A tryptophan, offering a broad aromatic face and a ring NH able to donate a hydrogen bond, stood out in the site on the target, a pentapeptide repeat-containing protein from Anaerolineae. Nothing here was measured; every structure and every effect on binding was predicted.

Target sequence: MGDQRKVSREELEKAAGQDQPDFQNCDLSSLDLGGADLKGVNLSRANLRGANLRGANLKEAYFLQADLTEADLREADLEGAILWEANLSRANLEGAKVELPTLAASILTGATMPDGTVHD

Starting minibinder, 71 residues: MEKIIEIAKKYAGEGNDYFVNAIAEAYEESKNSSEFRLSLERILGSKDFPKSVTVDERALLLKELIKAFEQ

Predicted structure:
Amino acid sequence: MGDQRKVSREELEKAAGQDQPDFQNCDLSSLDLGGADLKGVNLSRANLRGANLRGANLKEAYFLQADLTEADLREADLEGAILWEANLSRANLEGAKVELPTLAASILTGATMPDGTVHD
Amino acid sequence: MEKIIEIAKKYAGEGNDYFVNAIAEAYEESKNSSEFRLSLERILGSKDFPKSVTVDERALLLKELIKAFEQ
Repeated sequence: MGDQRKVSREELEKAAGQDQPDFQNCDLSSLDLGGADLKGVNLSRANLRGANLRGANLKEAYFLQADLTEADLREADLEGAILWEANLSRANLEGAKVELPTLAASILTGATMPDGTVHD
Repeated sequence: MEKIIEIAKKYAGEGNDYFVNAIAEAYEESKNSSEFRLSLERILGSKDFPKSVTVDERALLLKELIKAFEQ
């Protein structure tokens, strides 16, 4: 059974300000989270395929083994985010605020990097 | 420093002195917790980090180390 709990933007935003909001293993695929405040959120192993995270505040968020395939992360703030073993294949990170060592711990095949170049 | 080493050894185990030393060095060189966190991300996210330490355990290690730095 691969079904994960589906989470709405409203549920995520209500959790903002909590100490380490926990949405591990949740399904956020294709969700529109543009500009959302998700600082410190735990999205480890979450399904974020195709999610819109453009301009979102993802400072110190946890994405351990998360699936961010084809996610839109343009201009997102990923400062301090942990991306260990996350899948960012074909994600768009153009303009994202993130250090390259932070990204190096993830899968970047075909991703658009913060500077606009495509990672191979 | 002694607390940083104690925490690192809790997770890294025997024979992982390289990573324990790298964590200690990062502690000594960091001016603030933000710099320390960036250094730890590199160290704990390394593909060479002992596989016996799960990614979840590494994340807990990160949290404990940052907490100790800020005390």

That tryptophan, Trp84, lay among the target's loop residues with Tyr62, Leu64 and Ile82 and the charged Arg45 and Glu85. The binder met them with helices 3 and 4. Each trial made swaps in the best binder so far, called the reference.

Trial 1 made p.Arg37Gln in helix 3, and predicted binding was about flat. Glutamine kept the arginine's hydrogen bond to the backbone of target Gly80 but gave up the packing there, suggesting that a neutral donor could serve about as well. The starting design remained the reference.

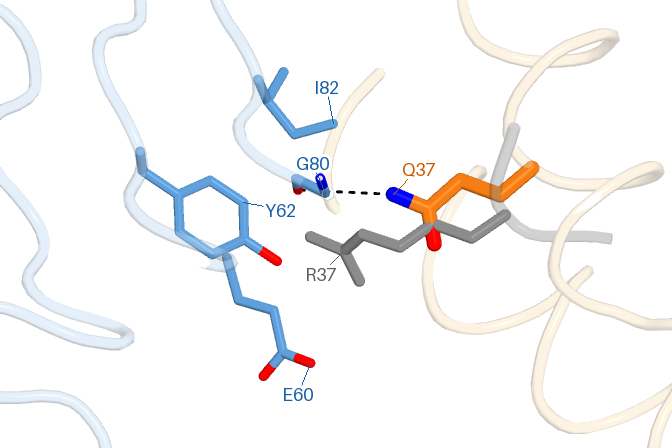
The p.Arg37Gln swap near target Glu60, Tyr62, Gly80 and Ile82, with the old side chain gray, the new one orange and target residues blue. These views use one predicted model apiece and draw its polar contacts as dashes; the text counts only contacts that most of the models share.

Trial 2 combined p.Leu38Ile, p.Glu41Asp, p.Leu44His and p.Asp56Ala, and computed affinity diminished versus the reference. In helix 3, Leu38 had rested on target Glu99, Glu41 on target Ile82 and Thr102, and Leu44 on target Trp84; in helix 4, Asp56 had paired with target Arg45. Alanine cannot form that salt bridge, but the variant could not be placed reliably, and no single swap could be blamed.

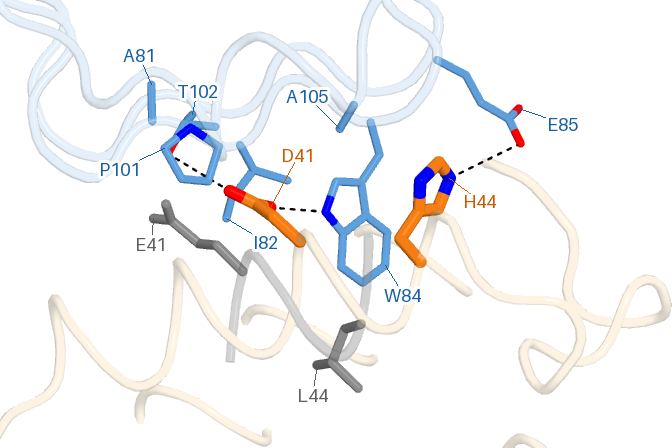
The swaps p.Glu41Asp and p.Leu44His near target Ile82, Trp84 and Thr102.

After p.Val55Leu, p.Ala59Val and p.Lys63Gln in trial 3, predicted affinity improved. Along helix 4, Leu55 kept the valine's contacts with target Leu64 and Gln65 and also reached Trp84 and Glu85. Binder Val59 extended the alanine's contact with target Tyr62 to Leu64 and Trp84, while binder Gln63 hydrogen-bonded to the tyrosine that lysine had leaned against. Binder Arg37 gained hydrogen bonds to target Tyr62 and the Glu60 backbone, although binder Arg58 lost its salt bridge to target Glu85. Fuller coverage of the nonpolar patch probably helped, and the swaps entered the reference together.

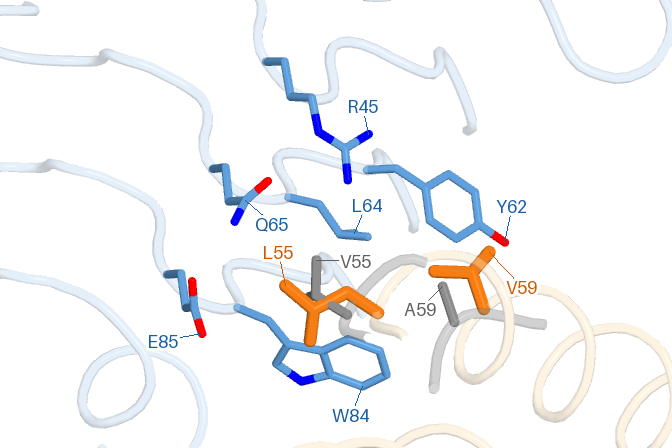
The swaps p.Val55Leu and p.Ala59Val near target Tyr62, Leu64, Gln65 and Trp84.

For p.Gly45Met in trial 4, the prediction was that binding went down. This helix 3 glycine had only grazed target Trp84, whereas methionine lay against it. Meanwhile binder Leu55 lost that ring, and binder Arg37 lost its bond to the backbone of target Glu60. The added bulk may have disturbed existing packing, and the glycine stayed.

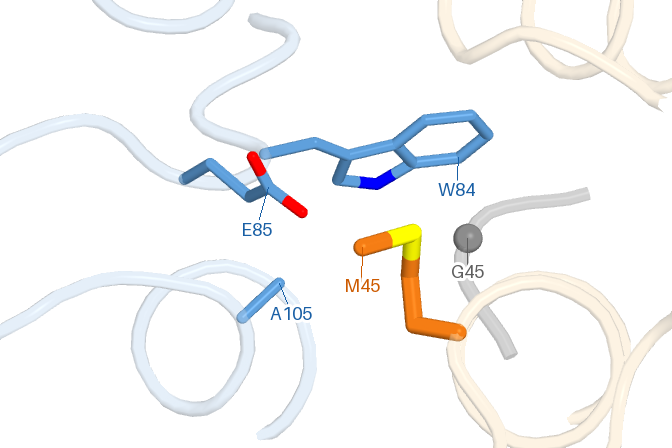
The p.Gly45Met swap near target Trp84, Glu85 and Ala105.

Trial 5 introduced p.Leu55His, p.Val59Leu, p.Leu62Phe and p.Gln63Val into helix 4, and modelled affinity fell far below that of the reference. No dependable model of the complex emerged. The swaps put a polar ring and larger side chains where the binder had faced target Tyr62, Leu64 and Trp84, and removed the amide that bonded to the tyrosine. Any of these could have contributed.

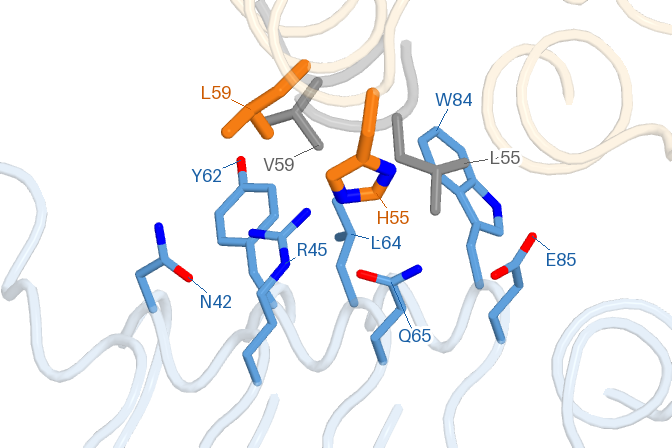
The swaps p.Val59Leu and p.Leu55His, laid onto the earlier design's pose, near target Tyr62, Leu64 and Trp84.

Expected affinity after trial 6, comprising p.Glu41Asp, p.Leu55Phe, p.Arg58Glu and p.Leu62Phe, was greatly reduced. The new contacts were too uncertain to read. A shorter acid at binder position 41 might have fallen short of target Thr102, and replacing the arginine that lay on target Trp84 with glutamate might have repelled neighboring Glu85. The reference stood.

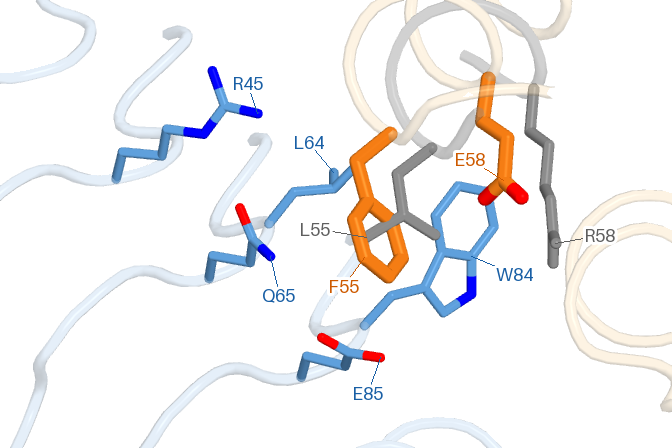
The swaps p.Leu55Phe and p.Arg58Glu near target Leu64, Trp84 and Glu85.

Trial 7 brought p.Leu38Phe, p.Glu41Gln, p.Gly45Asn and p.Asp56Phe, and computed binding was down. Binder Phe38 settled on target Glu99 and binder Asn45 on target Trp84, while binder Gln41 bonded to the target backbone at Gly80 and Ala81 instead of to Thr102. Phenylalanine at 56 forfeited the salt bridge to target Arg45, and binder Gln63 lost its bond to target Tyr62. As in trial 4, a side chain at binder position 45 coincided with Leu55 leaving the tryptophan. None of these swaps was kept.

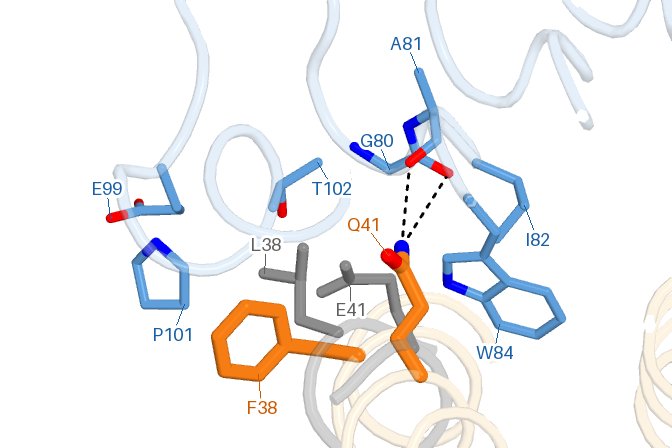
The swaps p.Glu41Gln and p.Leu38Phe near target Gly80, Ala81, Ile82 and Glu99.

With p.Glu41Asn alone in trial 8, predicted affinity improved over the reference. Like glutamate, asparagine touched target Ile82 and hydrogen-bonded to Thr102. It also bonded to the backbone of target Ala81 and engaged Trp84 through both its side chain and its own backbone, while binder Leu62 gained packing on that ring. A short amide, able to donate as well as accept, apparently suited these polar groups better than a longer acid. Asn41 was carried forward.

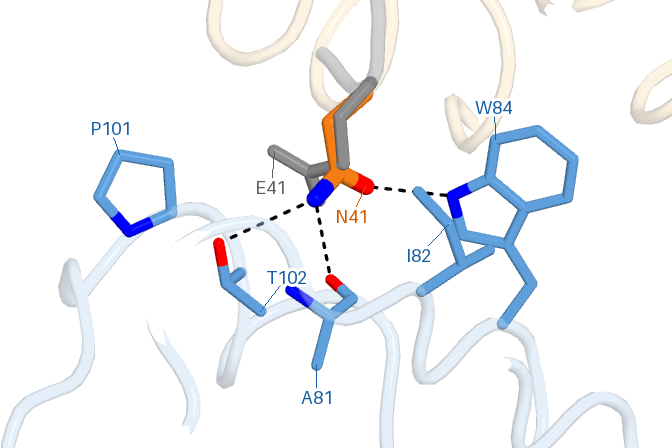
The p.Glu41Asn swap near target Ala81, Ile82, Trp84 and Thr102.

Modelled affinity after p.Arg42Ala in trial 9 was essentially unchanged. Neither residue at this helix 3 position made lasting contact with the target, which probably explained why removing a long, charged side chain mattered so little. The reference kept its arginine.

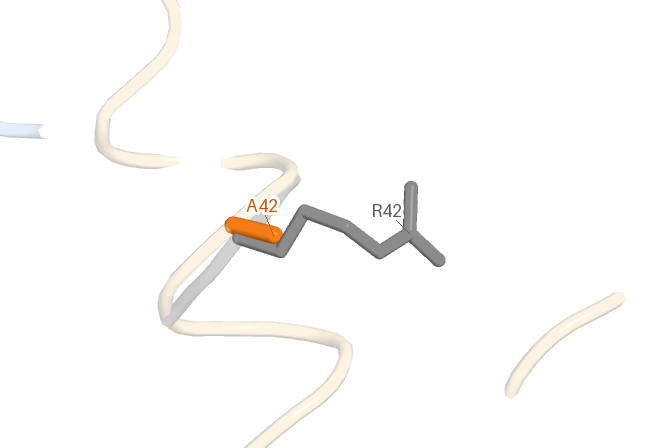
The p.Arg42Ala swap, with no target residue close enough to be drawn.

The call for trial 10, with p.Leu38Met, p.Leu55Trp and p.Asp56Glu, was that predicted binding went down. Binder Met38 still touched target Glu99, and binder Glu56 still paired with target Arg45. Tryptophan at 55 lost the leucine's contact with target Gln65 but kept the rest and added a hydrogen bond to Glu85. The contacts did not clearly explain the decline, and the swaps were dropped.

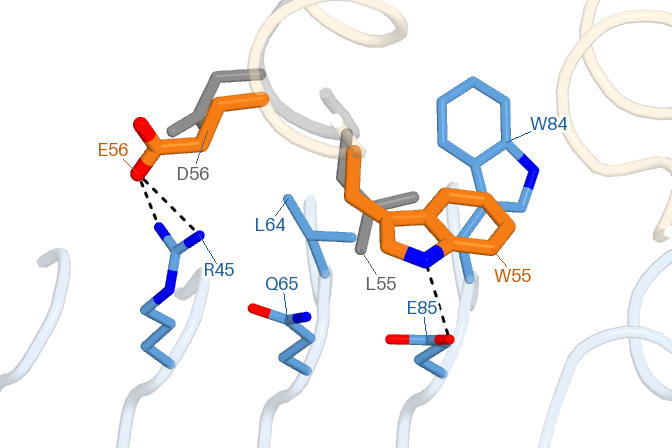
The swaps p.Leu55Trp and p.Asp56Glu near target Arg45, Leu64, Gln65 and Glu85.

Trial 11 joined p.Ala12Leu, p.Phe19Trp, p.Arg37Phe and p.Arg42Ala, and computed affinity rose above that of the reference. Binder Phe37 traded the arginine's hydrogen bonds to target Tyr62 and Gly80 for packing on Gly80 and Ile82, plausibly because a glycine leaves room for a flat ring. Binder Ala42 only brushed target Pro101, and the swaps in helices 1 and 2 made no persistent contact. Binder Asn41 lost its hold on target Ile82 and Thr102. The new packing was a possible source of the gain, but no variant isolated it, and all four swaps were carried forward.

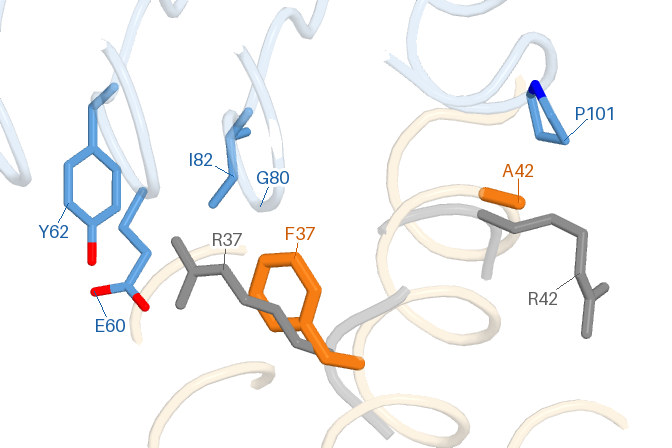
The swaps p.Arg37Phe and p.Arg42Ala near target Tyr62, Gly80, Ile82 and Pro101.

After p.Phe37Arg, p.Asn41Gln, p.Leu55Val and p.Val59Leu in trial 12, expected affinity was sharply reduced. Binder Arg37 bonded to the backbone of target Gly80 but lacked the ring's contact with Ile82. Binder Gln41 found target Gly80 and Thr102 while losing the asparagine's side-chain bonds to Ala81 and Trp84. In helix 4, neither Val55 nor Leu59 reached target Trp84, and Gln63 let go of target Tyr62. A looser grip on the tryptophan may have been costly, and the reference held.

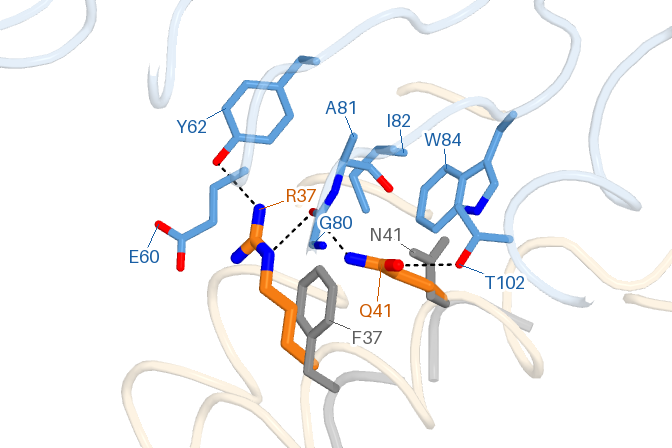
The swaps p.Asn41Gln and p.Phe37Arg near target Glu60, Gly80, Ala81, Ile82 and Trp84.

Trial 13 made p.Phe37Met, p.Leu55Phe, p.Arg58Gln and p.Val59Leu, and predicted binding was far down. Binder Phe37 had covered target Gly80 and Ile82, and the other replaced residues had all touched target Trp84. Reshaping them together may have spoiled the fit, though no trustworthy arrangement was available to show how. The variant was discarded.

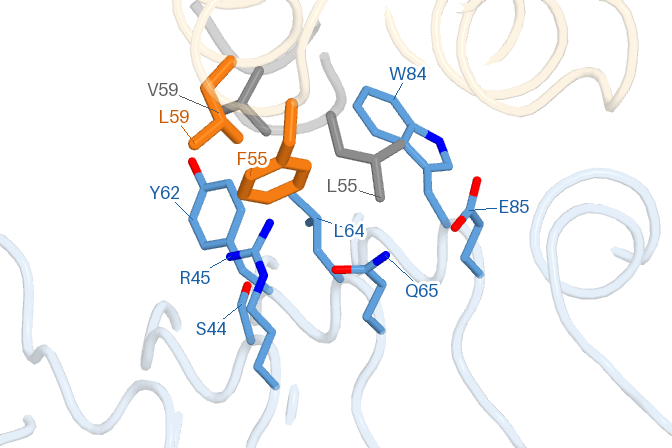
The swaps p.Leu55Phe and p.Val59Leu, laid onto the earlier design's pose, near target Tyr62, Leu64 and Trp84.

In trial 14, p.Leu62Phe left modelled affinity greatly diminished versus the reference. Phenylalanine kept the leucine's contact with target Trp84 and added Ile82, but Val59, a turn away on the binder's helix 4, lost the tryptophan. The larger, stiffer side chain may have gained its contact at the expense of the helix's overall fit. Leucine stayed.

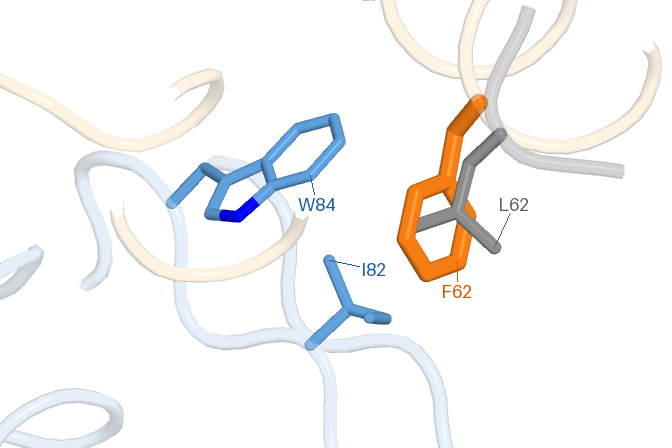
The p.Leu62Phe swap near target Ile82 and Trp84.

Computed affinity after p.Phe37Trp, p.Leu55Thr and p.Asp56Glu in trial 15 was much reduced. Binder Trp37 spread onto target Ala81, to whose backbone binder Asn41 no longer bonded, and binder Glu56 preserved the salt bridge to target Arg45. Small, polar threonine at 55 touched only target Leu64, losing Gln65, Trp84 and Glu85. Those losses seemed to outweigh the gains, which included a restored salt bridge from binder Arg58 to target Glu85. The reference was retained.

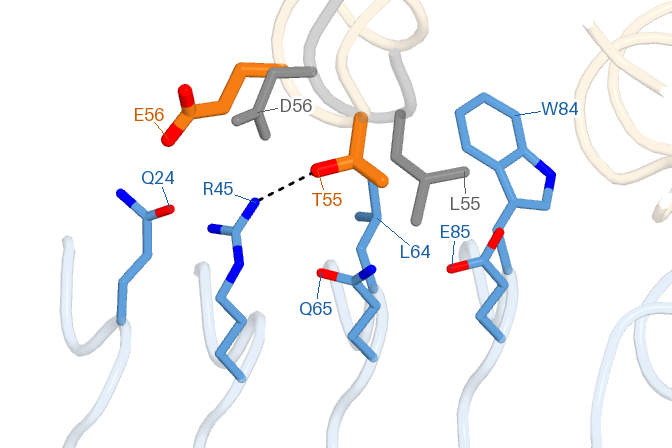
The swaps p.Leu55Thr and p.Asp56Glu near target Arg45, Leu64, Gln65 and Trp84.

For p.Arg58Ile in trial 16, predicted binding went steeply down. This helix 4 arginine had lain against target Trp84, where its flat, cationic tip could have favored both the ring and nearby Glu85. Short, branched isoleucine offers neither that reach nor that charge. The variant's placement was unresolved, so this remained an inference, and the arginine stayed.

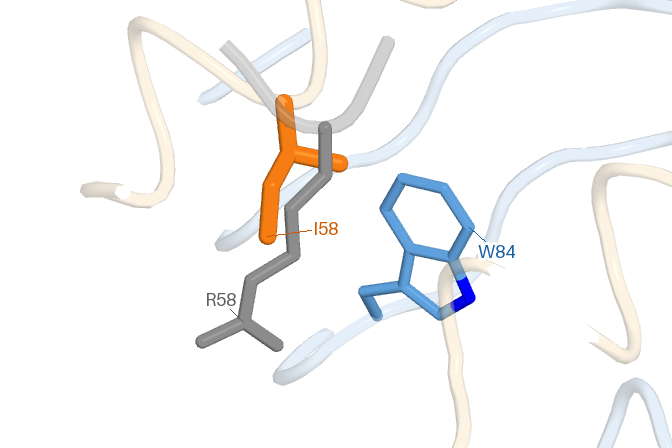
The p.Arg58Ile swap near target Trp84.

The best design was the reference from trial 11, predicted to bind far better than the start. It carried p.Ala12Leu, p.Phe19Trp, p.Arg37Phe, p.Glu41Asn, p.Arg42Ala, p.Val55Leu, p.Ala59Val and p.Lys63Gln. Its confidently modelled interface also included a hydrogen bond from binder Lys47 to the backbone of target Ala104 and a salt bridge from binder Lys51 to target Glu85.

Final sequence: MEKIIEIAKKYLGEGNDYWVNAIAEAYEESKNSSEFFLSLNAILGSKDFPKSVTLDERVLLLQELIKAFEQ

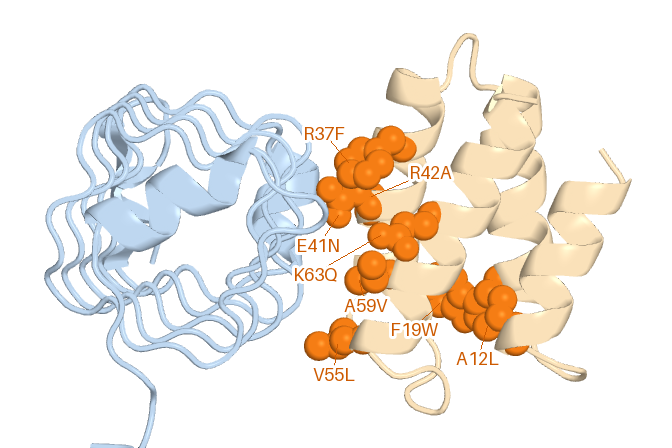
The whole final complex, with the target pale blue, the binder pale orange and side chains that differ from the start as orange spheres.

The predictions favored a binder that surrounded target Trp84 with closely fitted side chains. Single swaps gave the clearest evidence: a short amide, asparagine, at binder position 41, arginine over isoleucine at 58, leucine over phenylalanine at 62, and glycine over methionine at 45. Grouped swaps supported, less directly, leucine at 55 and valine at 59 across the target's nonpolar patch, phenylalanine at 37 over target Gly80 and Ile82, glutamine at 63 for target Tyr62, and an acid at 56 for target Arg45.

The predictions disfavored extra bulk beside the tryptophan, and every variant that replaced binder Leu55 or Val59 fared worse, though always in company with other swaps. An added contact was generally a poor bargain when a neighboring binder residue lost its place on that ring.